The starting design is a nanobody that lies against a mostly helical face of its target, a bacterial DUF86 domain-containing protein.

Target sequence: MRKDDLVRLRHMLDAAREAIGFVQCKRREDLDRDRLLVLGLVKAVEIIGEAAYQTSEEMRRQVPEIPWEDIIGMRHRLVHAYFDINLDILWNTIQEDLPPLVSTLERVLRKEQDH

Starting nanobody: QVQLQESGGGLVQPGGSLRLSCAASGFEVYYSEMSWVRQAPGKGLEVVSDIQPHSGSTYYADSVRGRFTISRDNAKNTLYLQMNSLKPEDTAVYYCAKINDTLFVPRKVYRGPGTQVTVSS

Folding the sequences together gives this model.
């Protein structure tokens, strides 16, 4: 396994964990009133997408349970201005997609860290 | 965890009425696009009615417009379908659906197990 790929997986994991933590004890309606929270979530998701994009095709084939094409395509759908982002989509991503991603990344990185 | 449970189906005569309920948990119906989808015997899925998050703007298939009414009770986290002037063509399994976009999976759909509606003489 390439060291560059391990760094990318670590970046994805760290950003996903941060985003989940940011919404801990929050409700969807909190996004309507907290622009800093929204920007933090957008940035975390951008980091995940960029790291996935830079991960080698060989690594992607080794962990096919990660939806690589969807994560990479997500990068193209993000908008730069926070008022253009659909907060329901952002919230749903954090609540529904990130926990399974974290579980998979933790398993893969633990397996490789037997060093 | 998203869970949806339909109820209120049954056997009814043509011209009759039924009210379907969908109890939702693991999310708030107010922030979700919710839909009623039906599958008649031997046919594909048809979107019967839809209610948008926030505004609550509604959509009805032409086949049910003026007879069916979608609504939600956000305090009870429940979706409803009031079905009036029922016809034999309305016989189907009716599913409550949460339509959910994520950045990973556009238009992710959650669906309950369904409730049977039979309109027969």
């Amino acid at each position: 396994m390439r060291k560059d790929d391990l760094v990318r997986l670590r970046h994805m994991l760290d950003a996903a964990r941060e985003a989940i933590g940011f919404v801990q004890c929050k409700r969807r309606e909190d996004l309507d009133r907290d622009r800093l929270l929204v920007l933090g979530l957008v940035k975390a998701v951008e980091i995940i997408g960029e790291a996935a994009y830079q991960t080698s095709e060989e690594m992607r084939r080794q962990v096919p349970e990660i939806p690589w094409e969807d994560i990479i395509g997500m990068r193209h759908r993000l908008v730069h201005a926070y008022f253009d982002i659909n907060l329901d989509i952002l919230w749903n991503t954090i609540q529904e997609d990130l926990p399974p991603l974290v579980s998979t990344l933790e398993r893969v990185l633990r397996k490789e860290q037997d060093h | 965890q998203v869970q949806l449970q339909e109820s209120g189906g049954g056997l009814v005569q043509p011209g009759g009425s039924l009210r379907l309920s969908c109890a939702a948990s693991g999310f708030e119906v107010y922030y979700s696009e919710m839909s009623w989808v039906r599958q008649a015997p031997g046919k594909g899925l048809e979107v019967v009615s839809d209610i948008q998050p926030h505004s609550g703007s509604t959509y009805y298939a032409d086949s049910v417009r003026g007879r069916f009414t979608i609504s939600r009770d956000n305090a009870k986290n429940t979706l409803y379908l009031q079905m009036n002037s029922l016809k034999p063509e309305d016989t189907a399994v009716y599913y409550c659906a949460k339509i959910n976009d994520t950045l990973f999976v556009p238009r992710k759909v959650y669906r309950g197990p369904g409730t049977q509606v039979t309109v027969s003489s």

Residues are numbered sequentially along each chain, with no antibody numbering scheme. The binder's CDR3 loop makes most of the contact. Its L103 and F104 rest on a hydrophobic patch around target M74, while its K98, N100, T102 and Y110 meet a polar strip formed by target N92, E96 and D97. Binder Y31 in CDR1 and H54 in CDR2 also touch the target. All structures here are computed, and every change in binding reflects a model's assessment of the interface, with nothing measured.

Each mutant is made from the best design so far, called the parent. The first carries T102W, replacing a threonine that nestles against target N92, T93 and D97 and hydrogen bonds to D97. It comes out behind in the prediction, and the model cannot place it reliably. Tryptophan is probably too bulky for this spot.

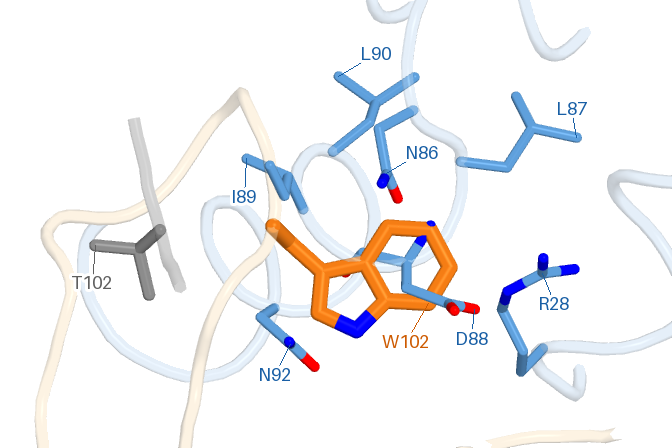
T102W laid onto the parent's pose, with the old side chain gray, the new one orange and target residues, including D88, I89 and N92, blue. Throughout, dashed lines are the polar contacts of just the one model drawn; the description keeps to bonds found in a majority of the models.

Y31R, P106S and Y110E come together. In the parent, Y31 leans on target R28 and E29, P106 grazes target R77, and Y110 hydrogen bonds to target E96. The prediction puts this mutant behind, with no dependable pose. A glutamate beside E96 could be repelled, though any of the mutations may be responsible.

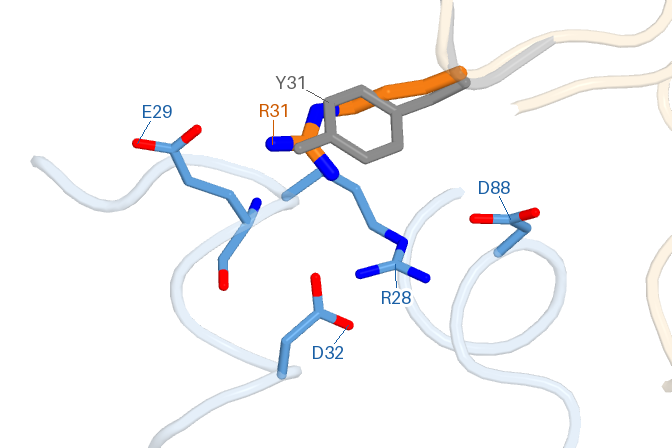
Y31R overlaid on the parent's pose, near target R28, E29, D32 and D88.

Another combination, Y31H, N100M and Y110P, changes the same two tyrosines along with an asparagine that hydrogen bonds to target N92 and E96. It also falls behind in the prediction, and its placement is uncertain. Neither methionine nor proline can recreate the old side-chain hydrogen bonds, which may be part of the cost.

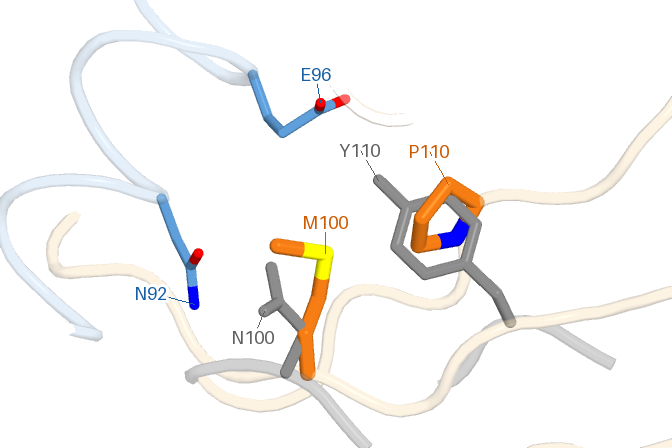
N100M and Y110P beside target N92 and E96.

T102V keeps threonine's shape but swaps the hydroxyl that bonds to target D97 for a methyl group. The mutant trails the parent in the prediction. No convincing pose emerges, and since size hardly changes, the missing hydroxyl is the likely cause.

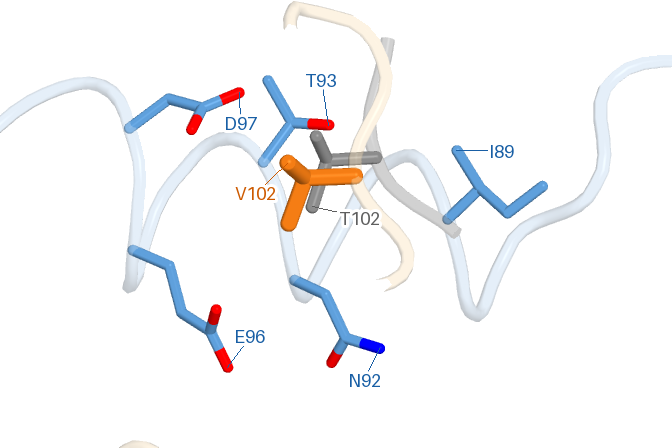
T102V among target I89, N92, T93, E96 and D97.

N100S shortens the residue that presses against target N92 and hydrogen bonds to both N92 and E96. It comes out far ahead in the prediction and becomes the parent. Serine keeps both hydrogen bonds without pressing on N92. A smaller polar side chain plausibly does the same job with less crowding, letting the loop settle against the helix.

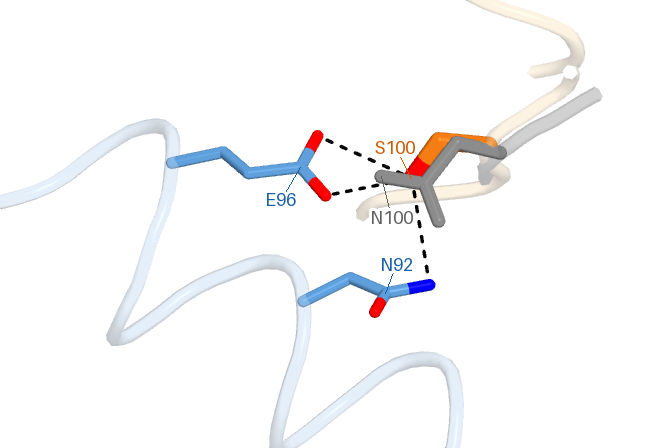
N100S with target N92 and E96.

F104M replaces a ring that contacts target I71, M74, T93 and D97. The prediction places this mutant ahead, so the methionine is carried forward. It touches target D70, I71, M74 and D97, and its backbone gains a hydrogen bond to D97. Next door, binder L103 now reaches target I85. A flexible hydrophobic chain may follow this surface more easily than a rigid ring.

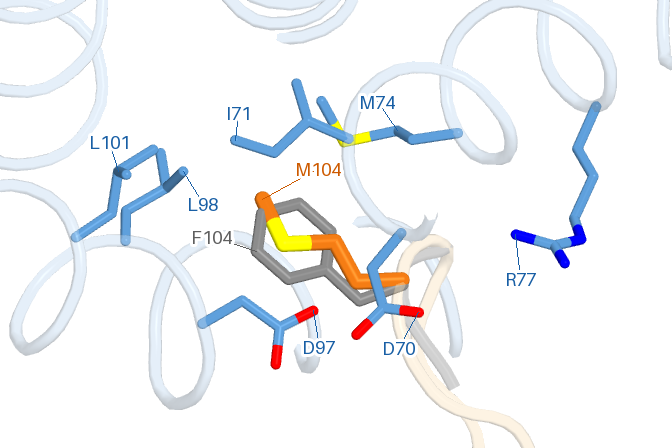
F104M near target D70, I71, M74 and D97.

The next mutant combines D101E, T102S and K108A. Binder D101 rests on target I89 and bonds through its backbone to N92, T102 lies along the polar strip with its bond to target D97, and K108 forms a salt bridge with that same aspartate. The trio moves ahead in the prediction, and all three mutations join the parent. E101 keeps the old contacts, S102 still bonds to D97 while packing only against N92 and T93, and A108 has no lasting contact. Serine may again relieve crowding, but the gain cannot be assigned to any one mutation.

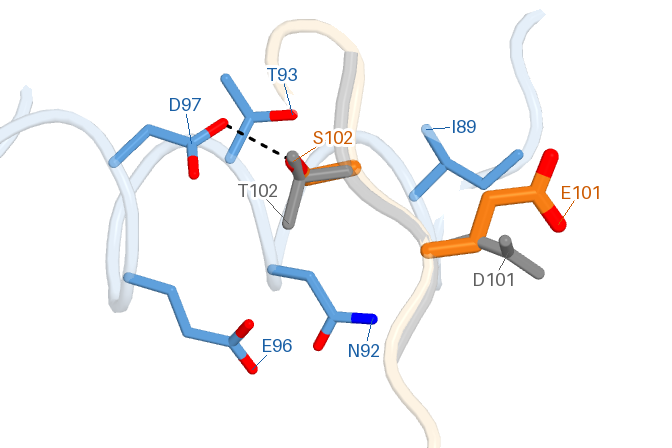
T102S and D101E alongside target I89, N92, T93, E96 and D97.

E101T puts a shorter, neutral residue where glutamate touches target I89 and bonds through its backbone to N92. The result is about level in the prediction, so the parent keeps E101. Threonine makes both contacts too, suggesting that neither needs a negative charge.

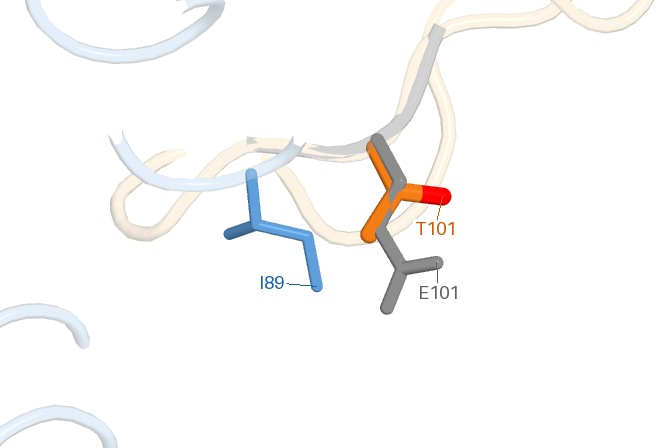
E101T next to target I89.

V105G removes a side chain that only brushes target D97. This mutant lands far behind in the prediction. The glycine skims target D70 and R77, and binder M104 loses its backbone hydrogen bond to D97. Valine restricts backbone motion while glycine frees it, so a residue with little contact of its own may be holding its neighbor in position.

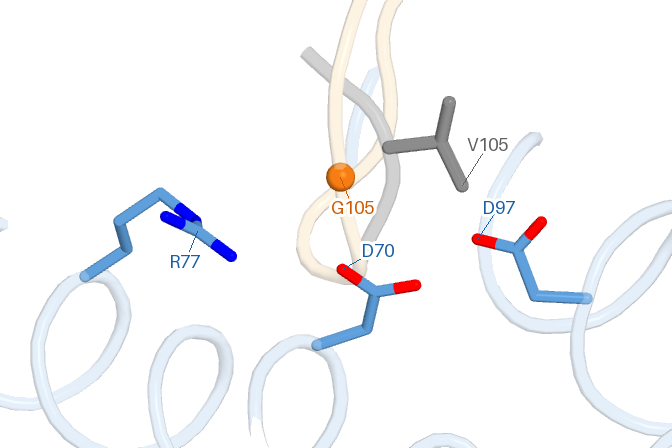
V105G with target D70, R77 and D97.

M34L, M104F and V105A are tried as a set. Binder M34 has no consistent contact with the target, M104 spreads across target P67, D70, I71, M74 and D97, and V105 sits at the edge of D97. In the prediction, the set comes out behind. L34 still makes no regular contact and A105 still grazes D97, while F104 keeps the backbone bond but leaves P67 and D70 for target V45, I48 and L98. That fits the earlier preference for methionine, although the other mutations could contribute.

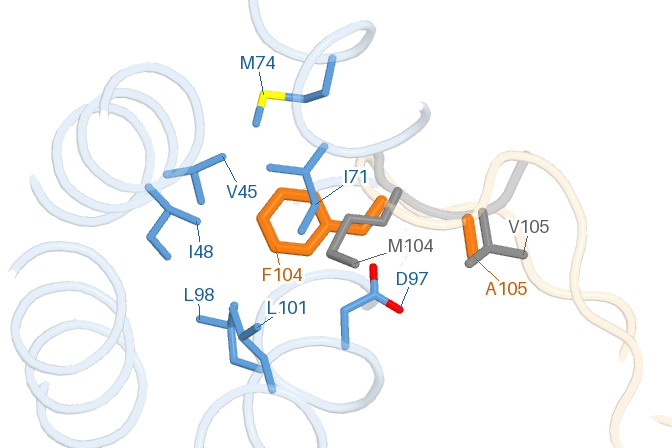
M104F and V105A near target V45, I48, I71, M74 and D97.

Y31E trades the ring lying against target R28 and E29 for an acidic side chain. The prediction leaves it far behind. E31 only glances off target W91 and N92. Binder H54 loses its hold on target D88, and binder E28 loses the hydrogen bond it makes to the backbone of target R28 in the parent. Binder P106 does settle against target R77, but losing the ring and adding charge near target E29 seems to dislodge CDR1 and CDR2.

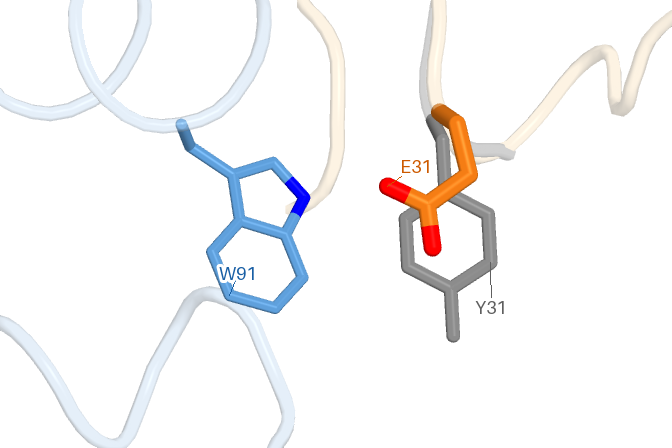
Y31E near target W91, with the parent binder laid onto the mutant's pose.

K98N replaces the lysine that forms a salt bridge with target E96. It finishes far behind in the prediction. Asparagine finds no stable partner, and the effects spread: binder S100 loses its bond to target N92, binder E28 loses its bond to target R28, and binder H54 shifts its packing from target D88 to R28. Lysine's reach and positive charge probably help set the whole pose.

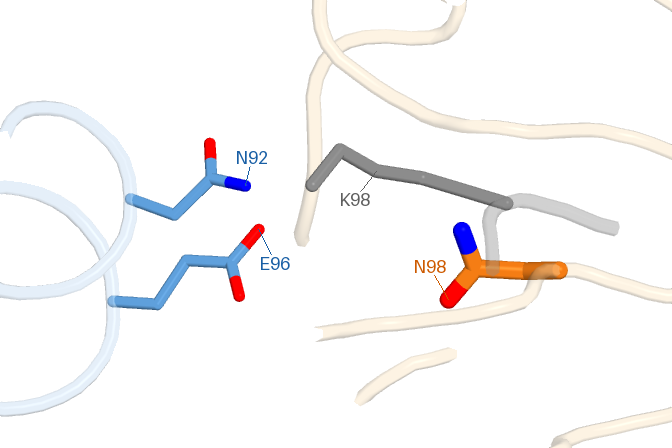
K98N beside target N92 and E96.

K98N appears again with E101V and M104Y, altering the residues that meet target E96, I89 and the patch around M74, respectively. This mutant is far behind in the prediction, with no trustworthy pose from which to read contacts. K98N is already costly alone, so little can be concluded about the valine or tyrosine.

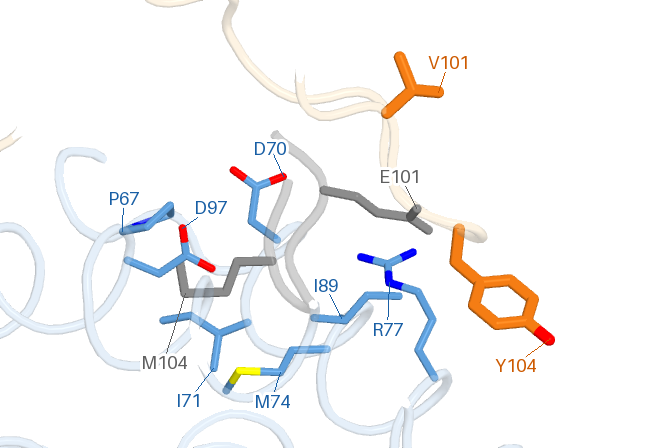
M104Y and E101V laid onto the parent's pose, near target P67, I71, M74, I89 and D97.

S55D, S102T and M104F change a CDR2 serine with no regular target contact, the serine bonded to target D97, and the methionine on the hydrophobic patch. Together they come out behind in the prediction. D55 gains no partner, T102 keeps the hydrogen bond while pressing on D97, and F104 gives up target P67 and D70 while reaching target L98 and L101. The restored ring is a reasonable suspect, though it is not isolated here.

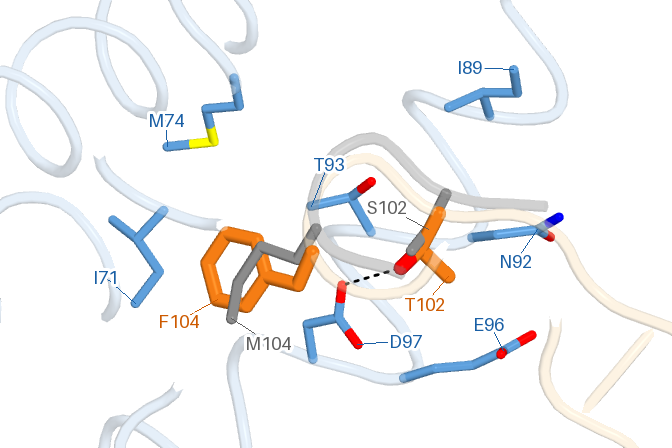
M104F and S102T among target I71, M74, N92, T93 and D97.

Y31R, now on its own, puts a positive charge in place of the ring against target R28 and E29. The prediction ranks it far behind. R31 forms salt bridges with target E29 and D88, but it also lies against the positive target R28. Binder E28 loses its bond to that arginine's backbone and ends up near the negative target E29, while binder H54 stops packing against D88. The like-charge pairs and lost contacts appear to outweigh the new salt bridges.

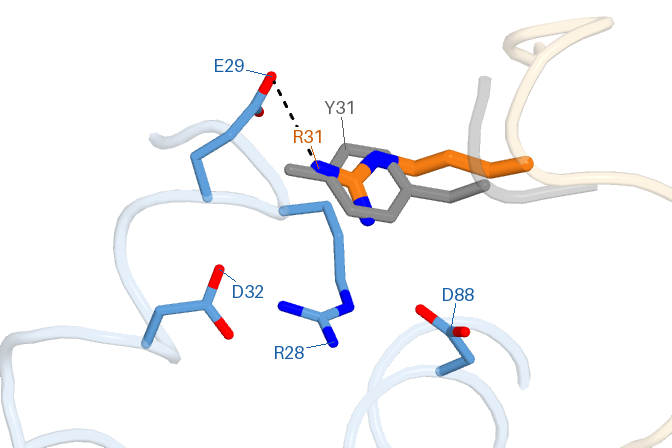
Y31R with target R28, E29, D32 and D88.

E28Y, Y31F and S102T make up another mutant. In the parent, E28 forms a salt bridge with target R27 and bonds to the backbone of R28, Y31 covers target R28 and E29, and S102 bonds to target D97. The combination comes out far behind in the prediction. Y28 merely rests against R27, whereas F31 keeps the ring's contacts and T102 keeps its hydrogen bond while also touching target E96 and D97. Losing the glutamate's polar contacts is the most visible explanation, but the mutations cannot be separated.

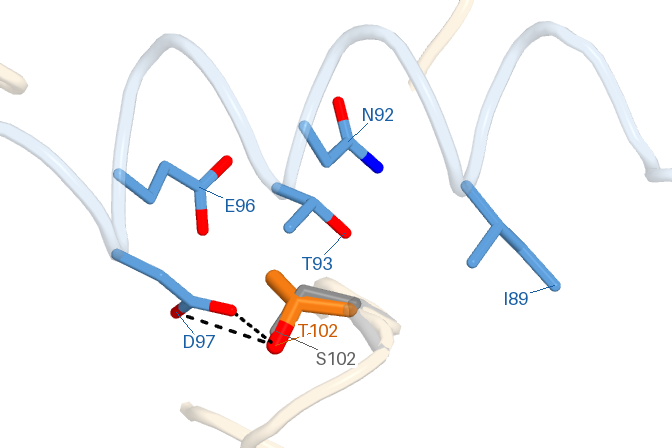
S102T against target I89, N92, T93, E96 and D97.

The best design of the series carries N100S, D101E, T102S, F104M and K108A. It comes out far ahead of the start in the prediction, with a confidently modelled interface.

Its sequence: QVQLQESGGGLVQPGGSLRLSCAASGFEVYYSEMSWVRQAPGKGLEVVSDIQPHSGSTYYADSVRGRFTISRDNAKNTLYLQMNSLKPEDTAVYYCAKISESLMVPRAVYRGPGTQVTVSS

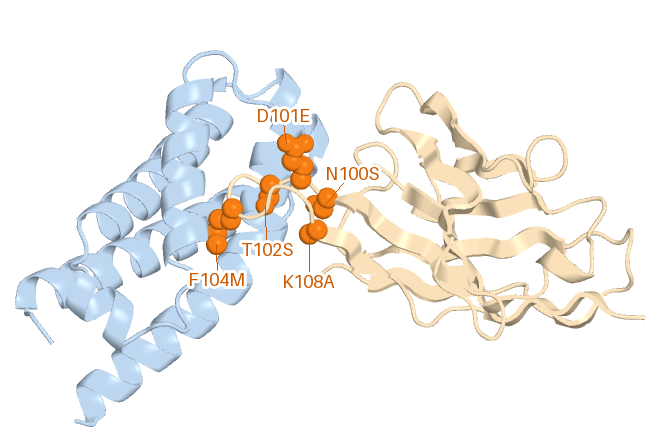
The whole final complex, with the target pale blue, the binder pale orange and side chains that differ from the start as orange spheres.

Against this target, the predictions favor a binder that meets the N92, E96 and D97 strip with compact hydrogen-bonding residues and a well-placed positive charge. That means serine at binder position 100, a small hydroxyl-bearing residue at 102, and lysine at 98 to pair with target E96, which binder Y110 also contacts. On the hydrophobic patch, the best design keeps L103 and does better with methionine than phenylalanine at 104. Valine at 105 probably steadies the loop, while 101 accepts glutamate or threonine.

Outside CDR3, the favored arrangement has binder E28 paired with target R27, a neutral aromatic ring at 31 against target R28 and E29, and binder H54 on target D88. The predictions argue against either charge at binder position 31, losing the lysine at 98, a bulky or purely hydrophobic side chain at 102, and glycine at 105.